Reshaping a nanobody against a bacterial polyketide cyclase

The target was a bacterial polyketide cyclase, or possibly one domain of it: MMQVQHVSRYIHRSPSEVQAFAANPANLPQWAAGLAGSEVTRDGERWLATAPFGRVSIRFCADNPFGVMDHDVELEDGTLFHNPMRVVPNGEGSELTFTLFRQADMSDEQFAADRQAVENDLETLKALLEGPAATSES

The starting design was a nanobody of 118 residues: EVQLVESGGGLVQPGGSLRLSCTASGMISNINIMGWYRQAPGNQRELAATITSAGTTNYADSVKGRFTISRDKNTVYLQMNSLKPEDTAVYYCHLKRIAGLSVADDYWGQGTQVTVSS

Co-folded model of the target and the binder:
């Protein structure tokens, strides 16, 4: 069993609007700081990005009406990791959640830094979606 | 907490070689970028070379063909060949940790001086 933190943000947009934007891999460079400045291009059912930390492929879960935005990231050496992400209704808006798992031997300070980084990205995503230019076309 | 311990700097004649090393102590994420930045007097700190945890390298144009970055787990090496006076700078080890698709944090070494002079 691994320690887990669910990092969440309220977004004053419908769950379908949030899912349409956040689950579109072309939008990732706008809010995911690790992909800032990267080009993201479609390659069949996966998306390729050239980030400062290397080339990655990104595969989102199948299109669904349940607010599931889980995706896998694969590095060039075949290292694979999974990012669980969900959106659910919350009043007139949405609650978006990223599930962060603590890796073995990670210090408390490192895990807190990981949480803060995810919080910062979700805050950027919130700002984009609540702004006048937030549109998503898949 | 991650600490970066650098070594290998020094004084060398033009055309010479140096090998820098940097070891990251502490836990680092599965996805990270280690590398070397340099800062000459009066200039901004600039990228020299990076290597990801997956082994993908990136080089500034000014060092391509002369510098080679390599990595063994948490230790990164910079082999600097055919050194020029323009390579004189403080060389900083850098580690950037990635969480999900976010930048979790980054760490800098204290720097090691490289001086290329006859």
């Amino acid at each position: 069993m691994m320690q887990v933190q669910h990092v969440s943000r309220y977004i004053h947009r419908s769950p379908s609007e949030v899912q349409a934007f956040a689950a579109n891999p072309a939008n990732l460079p706008q809010w995911a700081a690790g992909l800032a400045g990267s080009e993201v291009t479609r390659d069949g059912e996966r998306w390729l990005a050239t980030a400062p930390f290397g080339r990655v492929s990104i595969r989102f879960c199948a299109d669904n009406p349940f607010g599931v935005m889980d995706h896998d990231v694969e590095l060039e050496d075949g290292t694979l990791f999974h990012n669980p992400m969900r959106v659910v209704p919350n009043g007139e808006g949405s609650e978006l959640t990223f599930t962060l798992f603590r890796q073995a031997d990670m210090s408390d300070e490192q895990f807190a830094a990981d949480r803060q980084a995810v919080e910062n990205d979700l805050e950027t995503l919130k700002a984009l979606l609540e702004g006048p230019a937030a549109t998503s076309e898949s | 907490e991650v600490q970066l311990v650098e070594s290998g700097g020094g004084l060398v004649q033009p055309g010479g070689s140096l090998r820098l090393s940097c070891t990251a102590s502490g836990m680092i994420s599965n996805i990270n970028i280690m590398g070397w930045y340099r800062q000459a007097p009066g200039n901004q700190r600039e990228l020299a070379a990076t290597i990801t945890s997956a082994g993908t390298t990136n080089y500034a144009d000014s060092v391509k063909g002369r510098f080679t970055i390599s990595r063994d787990k948490n230790t990164v090496y910079l082999q600097m060949n055919s050194l020029k006076p323009e390579d004189t700078a403080v060389y900083y080890c850098h580690l950037k940790r990635i969480a999900g698709l976010s930048v979790a944090d980054d760490y800098w070494g204290q720097g090691t001086q490289v001086t290329v002079s006859s």

The model could not place this nanobody on the target with any confidence, so there was no reliable interface to inspect at first. All structures and outcomes here came from structure prediction, with nothing measured in an assay. At each step, a script made one or more substitutions in the current lead, the best design so far. Residues are numbered sequentially along each chain, and CDR1, CDR2 and CDR3 are the nanobody's binding loops.

1. Ala99→His/Leu101→Phe put two rings into CDR3, where neither original residue had a known partner. The variant scored below the starting design and was dropped. Its placement was also uncertain, leaving no contacts to explain the decline.

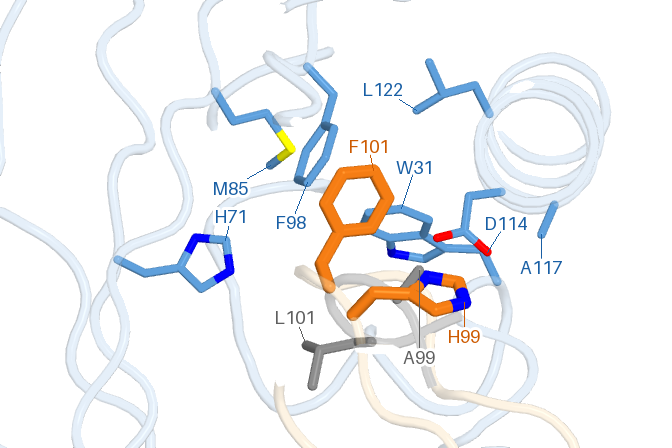
Ala99→His/Leu101→Phe near target Trp31, His71, Phe98 and Asp114, with old side chains in gray, new ones in orange and target residues in blue. The close-ups each come from a single predicted structure, whose polar contacts are dashed; some don't hold up in repeat predictions, and the text doesn't count them.

2. Thr56→Tyr exchanged a small polar CDR2 residue, with no established contacts, for a large aromatic one. Predicted binding was essentially unchanged. The nanobody still had no settled position, and the starting design remained the current lead.

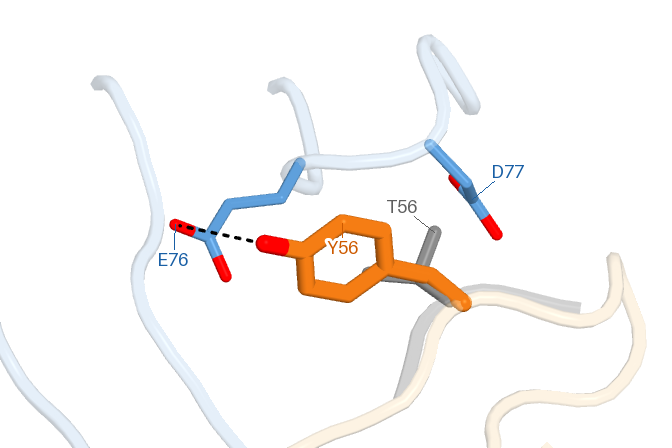
Thr56→Tyr beside target Glu76 and Asp77, with the old binder overlaid on the new pose.

3. Arg97→Thr removed a long, positively charged CDR3 side chain whose partners were unknown. Predicted binding was reduced, so arginine stayed. Its charge or reach may have mattered, but neither structure was reliable enough to show how.

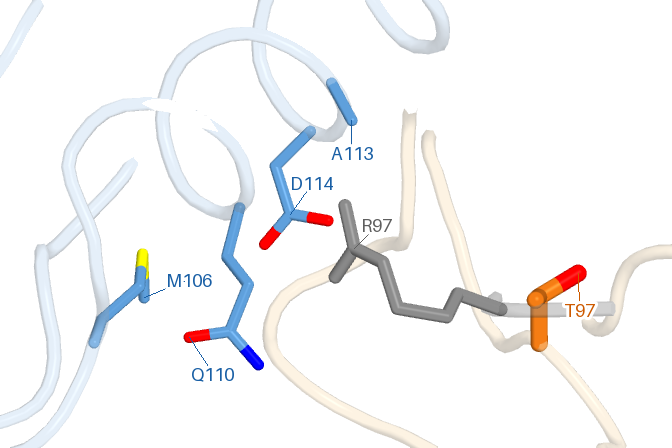
Arg97→Thr with target Met106, Gln110, Ala113 and Asp114.

4. Ile98→Phe/Gly100→Tyr introduced aromatic side chains at two CDR3 positions with no defined contacts. The variant scored far above the start and became the current lead, now with a credible pose. Binder Phe98 rested against target Gly34 and Phe53. Binder Tyr100 lay against the target's strand residues Phe81, His82, Asn83, Phe98 and Leu100, and hydrogen-bonded to the backbone of target Phe101. The rings probably anchored the loop by covering hydrophobic surface, although this step could not separate their contributions.

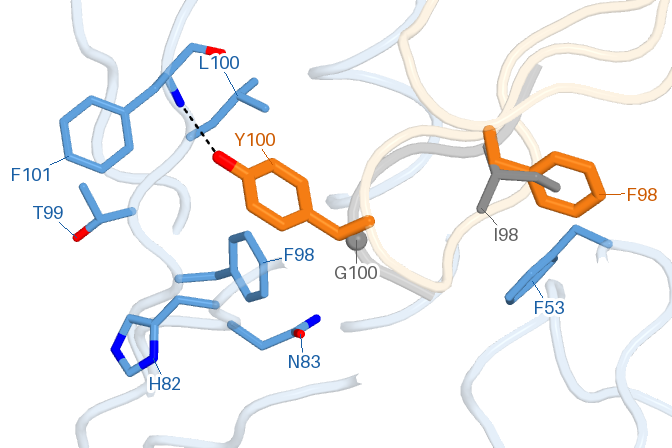
Ile98→Phe/Gly100→Tyr among target Phe53, His82, Asn83, Phe98, Leu100 and Phe101.

5. Ile33→Leu/Arg97→Ile altered CDR1 and CDR3. Binder Ile33 had touched target Pro52 and Phe53. Binder Arg97 had formed a salt bridge with target Asp114 while leaning on target Gln110 and hydrogen-bonding to its backbone. The variant was expected to be a much weaker binder and was discarded. Leu33 kept only the proline contact, Ile97 found no steady partner, and binder Tyr100 and Leu101 both lost target Phe81. Removing the charge pair was a plausible cause, but the CDR1 change may have shared the blame.

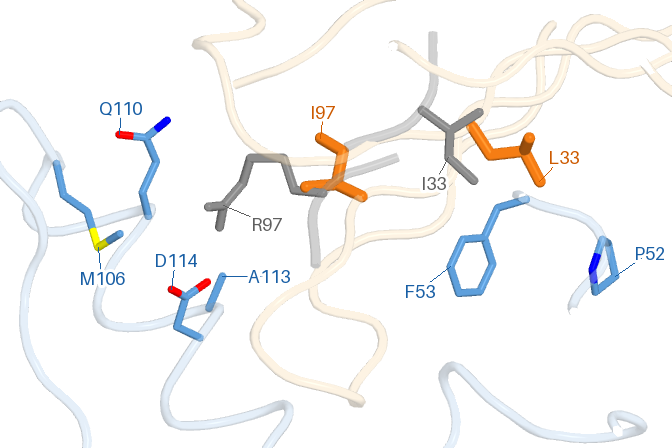
Ile33→Leu/Arg97→Ile with target Pro52, Phe53, Gln110 and Asp114.

6. Leu101→Tyr changed a CDR3 residue that had nestled among target Leu28, Leu35, Val73 and Phe81, with a hydrogen bond between its backbone and that of target Gly34. Predicted binding was sharply reduced, and leucine was retained. The model could no longer place the nanobody reliably, suggesting that this greasy pocket had little room for a longer, rigid side chain with a polar tip.

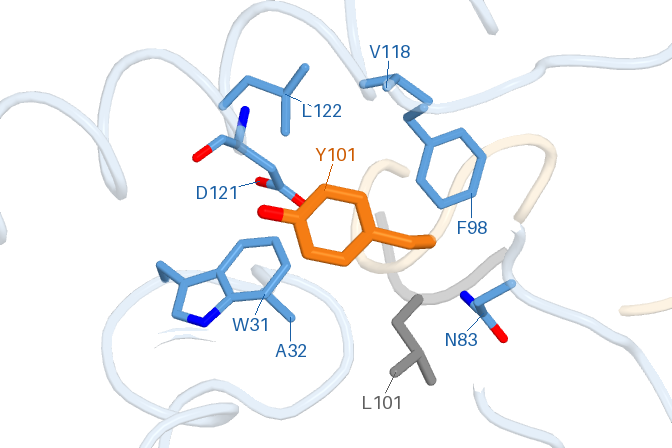
Leu101→Tyr overlaid on the earlier pose, near target Trp31, Asn83, Phe98, Val118 and Asp121.

7. Ala99→Val slightly enlarged a CDR3 side chain that sat against target Asp114. The variant was superior by the score and became the current lead. Valine touched the same aspartate, while binder Ile31 gained a contact with target Thr79. The branched side chain may have filled the space better or stiffened the loop.

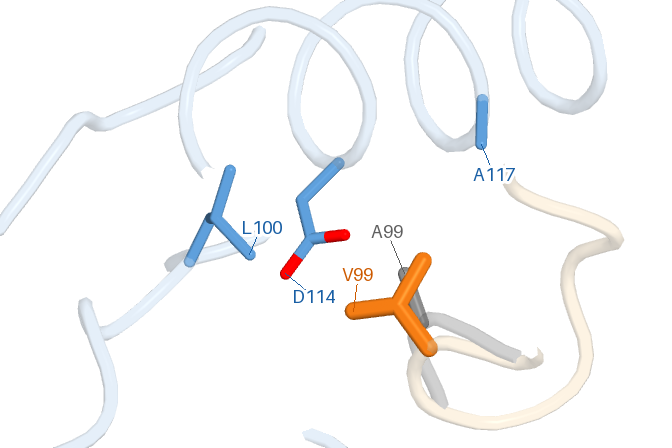
Ala99→Val beside target Leu100, Asp114 and Ala117.

8. Ser102→Pro/Ala104→Thr changed two CDR3 residues facing a target helix. The serine had touched target Ala117 and hydrogen-bonded to Asp121, while the alanine only grazed target Asp114 and Ala117. By the model, this variant was far less likely to bind, and it was set aside. No dependable pose remained. Proline lacks serine's hydroxyl and restricts the backbone, which could explain the loss, though crowding by threonine was also possible.

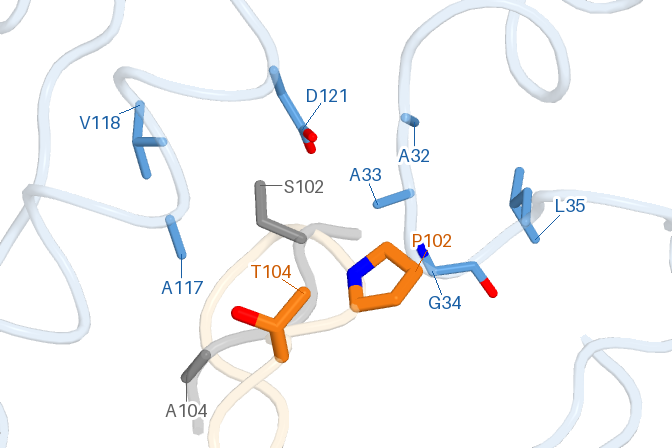
Ser102→Pro/Ala104→Thr overlaid on the earlier pose, with target Ala33, Gly34, Ala117 and Asp121.

9. Tyr100→Gly restored the original CDR3 residue, removing a side chain that touched target Phe81, Asn83, Phe98 and Leu100 and bonded to the backbone of target Phe101. The variant scored below the current lead, so tyrosine stayed. Glycine merely brushed target Phe81 and Asn83. Binder Ile31 lost target Thr79 and binder Leu101 lost target Phe81, although binder Thr56 gained a hydrogen bond to target Glu76. This reversal isolated a contribution from tyrosine, probably through its broad coverage of the strands.

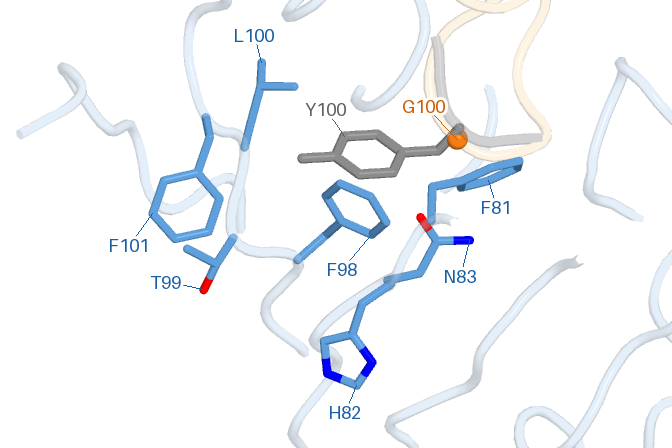
Tyr100→Gly with target Phe81, Asn83, Phe98, Leu100 and Phe101.

10. Thr52→Trp placed a bulky ring system in CDR2, where threonine had touched target Phe53. The result was inferior by the score and was not kept. Tryptophan contacted target Pro52 and Phe53 and hydrogen-bonded to the proline's backbone, but binder Ile33 lost both of those residues and binder Ile31 lost target Thr79. The ring seemed to gain its contacts at the expense of CDR1.

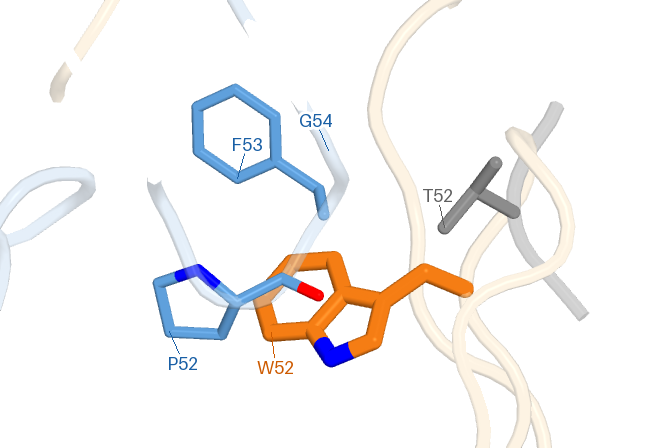
Binder Thr52→Trp beside target Pro52, Phe53 and Gly54.

11. Ile31→Val/Thr52→Gly trimmed CDR1 and CDR2. The isoleucine had met target Phe53, Leu75, Thr79 and Phe81, and the threonine had met target Phe53. This design was expected to be a stronger binder and became the current lead. Val31 kept all those partners except Thr79, while Gly52 only skimmed target Pro52 and Phe53. Binder Ala54 now reached target Leu75, and binder Tyr100 added a hydrogen bond to the backbone of target Thr99. Less bulk may have let the loops settle more comfortably, but neither substitution was tried alone.

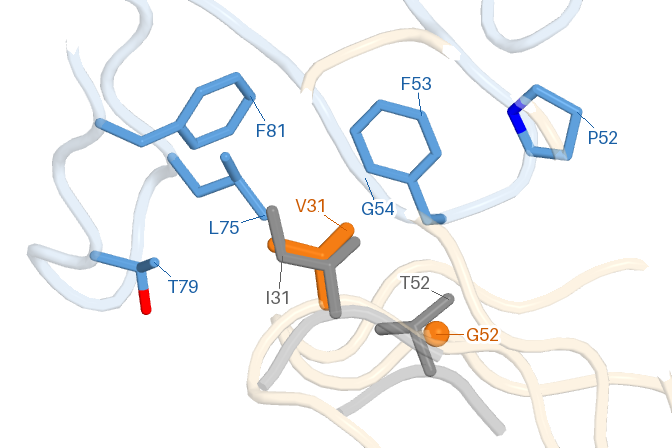
Ile31→Val/Thr52→Gly among target Pro52, Phe53, Leu75, Thr79 and Phe81.

12. Val99→Ala/Tyr100→Arg changed neighbors in CDR3. Valine had rested on target Asp114, while tyrosine had covered the strands and bonded to the backbones of target Thr99 and Phe101. The pair scored far below the current lead and was dropped. Alanine hardly reached the aspartate. Arginine kept target Phe81, Phe98, Leu100 and the Phe101 bond, and hydrogen-bonded to Asn83, but lost His82 and the Thr99 bond. Binder Met27 also lost target Gln103, and binder Ala54 lost target Leu75 and Asp77. Placing a charge on this largely hydrophobic patch probably compounded the cost of giving up valine.

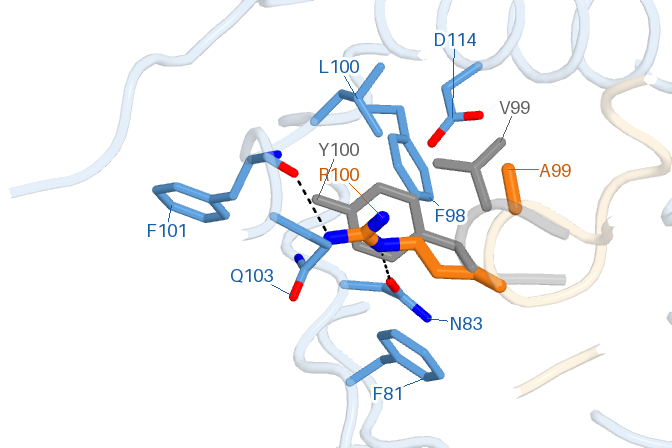
Val99→Ala/Tyr100→Arg with target Phe81, Asn83, Phe98, Phe101 and Asp114.

13. Thr56→Asn replaced a CDR2 residue in only glancing contact with target Ala51, Pro52, Gly54 and Arg55. Predicted binding was about the same, and threonine stayed. Asparagine touched target Gly54 and hydrogen-bonded to the backbones of target Pro52 and Gly54. At the edge of an interface, such bonds may do little more than replace bonds to water.

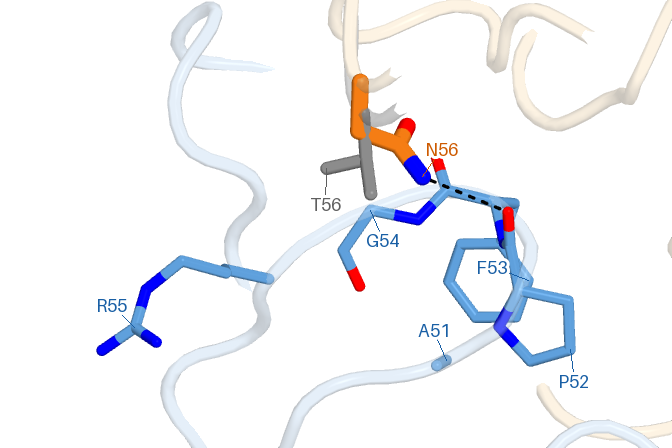
Thr56→Asn alongside target Ala51, Pro52, Gly54 and Arg55.

14. Met27→His/Leu101→Gln made two hydrophobic positions more polar. In CDR1, methionine had lain against target Gln103, Met106 and Gln110, with its backbone hydrogen-bonded to the last. In CDR3, leucine had filled the pocket lined by target Leu28, Leu35, Val73 and Phe81. Predicted binding was greatly reduced, so the current lead stood. The pose became uncertain. Burying an amide in that pocket would probably be costly, though histidine's share of the loss was unknown.

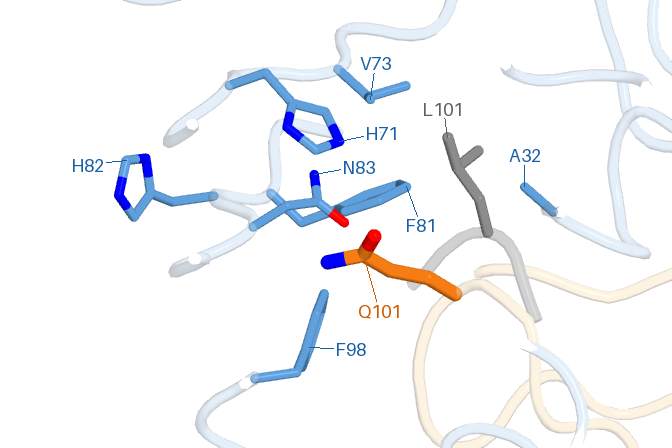
Leu101→Gln overlaid on the earlier pose, near target His71, Val73, Phe81 and Phe98.

15. Arg97→Lys/Tyr100→His kept a positive charge and a ring in CDR3. Arginine had engaged target Gln110 and Asp114, and tyrosine had spanned the strand patch. The variant was far inferior by the score and was discarded. Lysine preserved the salt bridge but lost target Gln110. Histidine touched target Phe81, Asn83 and Phe98 and bonded to Asn83 and the His82 backbone, but lost Leu100 and both of tyrosine's hydrogen bonds. Elsewhere, binder Met27 gained target Asp105, while the binder's own Asp105 lost target Ala113. Either replacement, or both, may have been too short to do its predecessor's whole job.

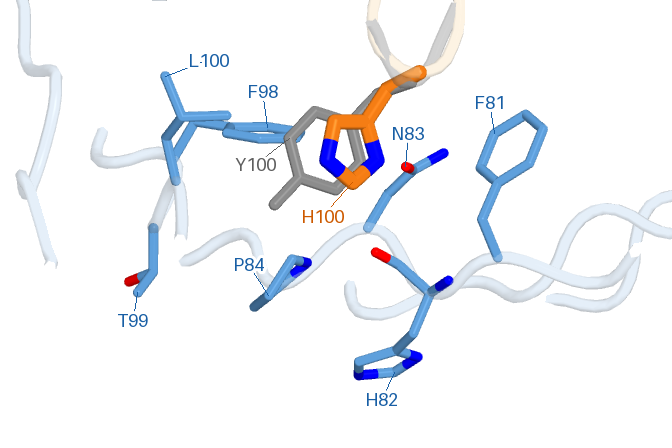
Tyr100→His among target Phe81, His82, Asn83, Phe98 and Leu100.

The best design came from step 11 and carried Ile31→Val/Thr52→Gly/Ile98→Phe/Ala99→Val/Gly100→Tyr. It scored far above the start and had a confidently predicted interface.

Its sequence was: EVQLVESGGGLVQPGGSLRLSCTASGMISNVNIMGWYRQAPGNQRELAATIGSAGTTNYADSVKGRFTISRDKNTVYLQMNSLKPEDTAVYYCHLKRFVYLSVADDYWGQGTQVTVSS

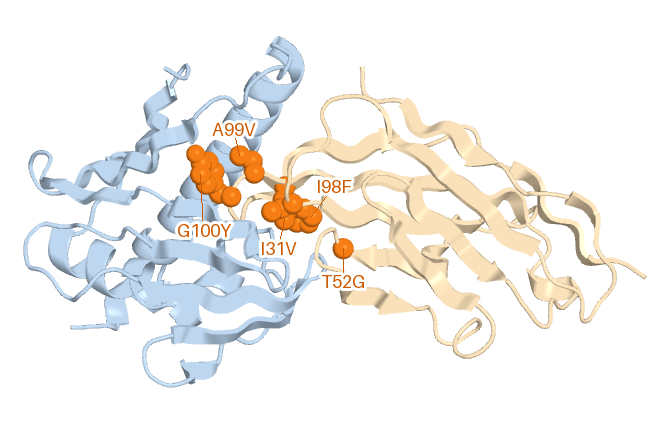
The final complex, with the target in pale blue, the binder in pale orange and side chains that differ from the start as orange spheres.

Against this target, the predictions favored an interface built around CDR3. Binder position 100 did best with tyrosine, whose ring covered the strands while its hydroxyl could reach the target backbone. Position 101 favored leucine in the hydrophobic pocket. Beside them, valine outperformed alanine at 99, and phenylalanine at 98 met target Phe53, though it was never tested alone. Along the target helix, binder Arg97 and Ser102 supplied charged and polar partners for target Asp114 and Asp121. Around target Phe53, the favored combination was compact: binder Val31, Ile33 and Gly52.

The predictions argued against tryptophan at binder position 52, glycine at 100 and tyrosine at 101. Every other variant that replaced binder Arg97, Tyr100, Leu101 or Ser102 also lost ground, though most carried a second substitution. Extra hydrogen bonds from position 56 brought no predicted gain, so preserving the fit of CDR3 appeared to matter more than adding contacts at the edge.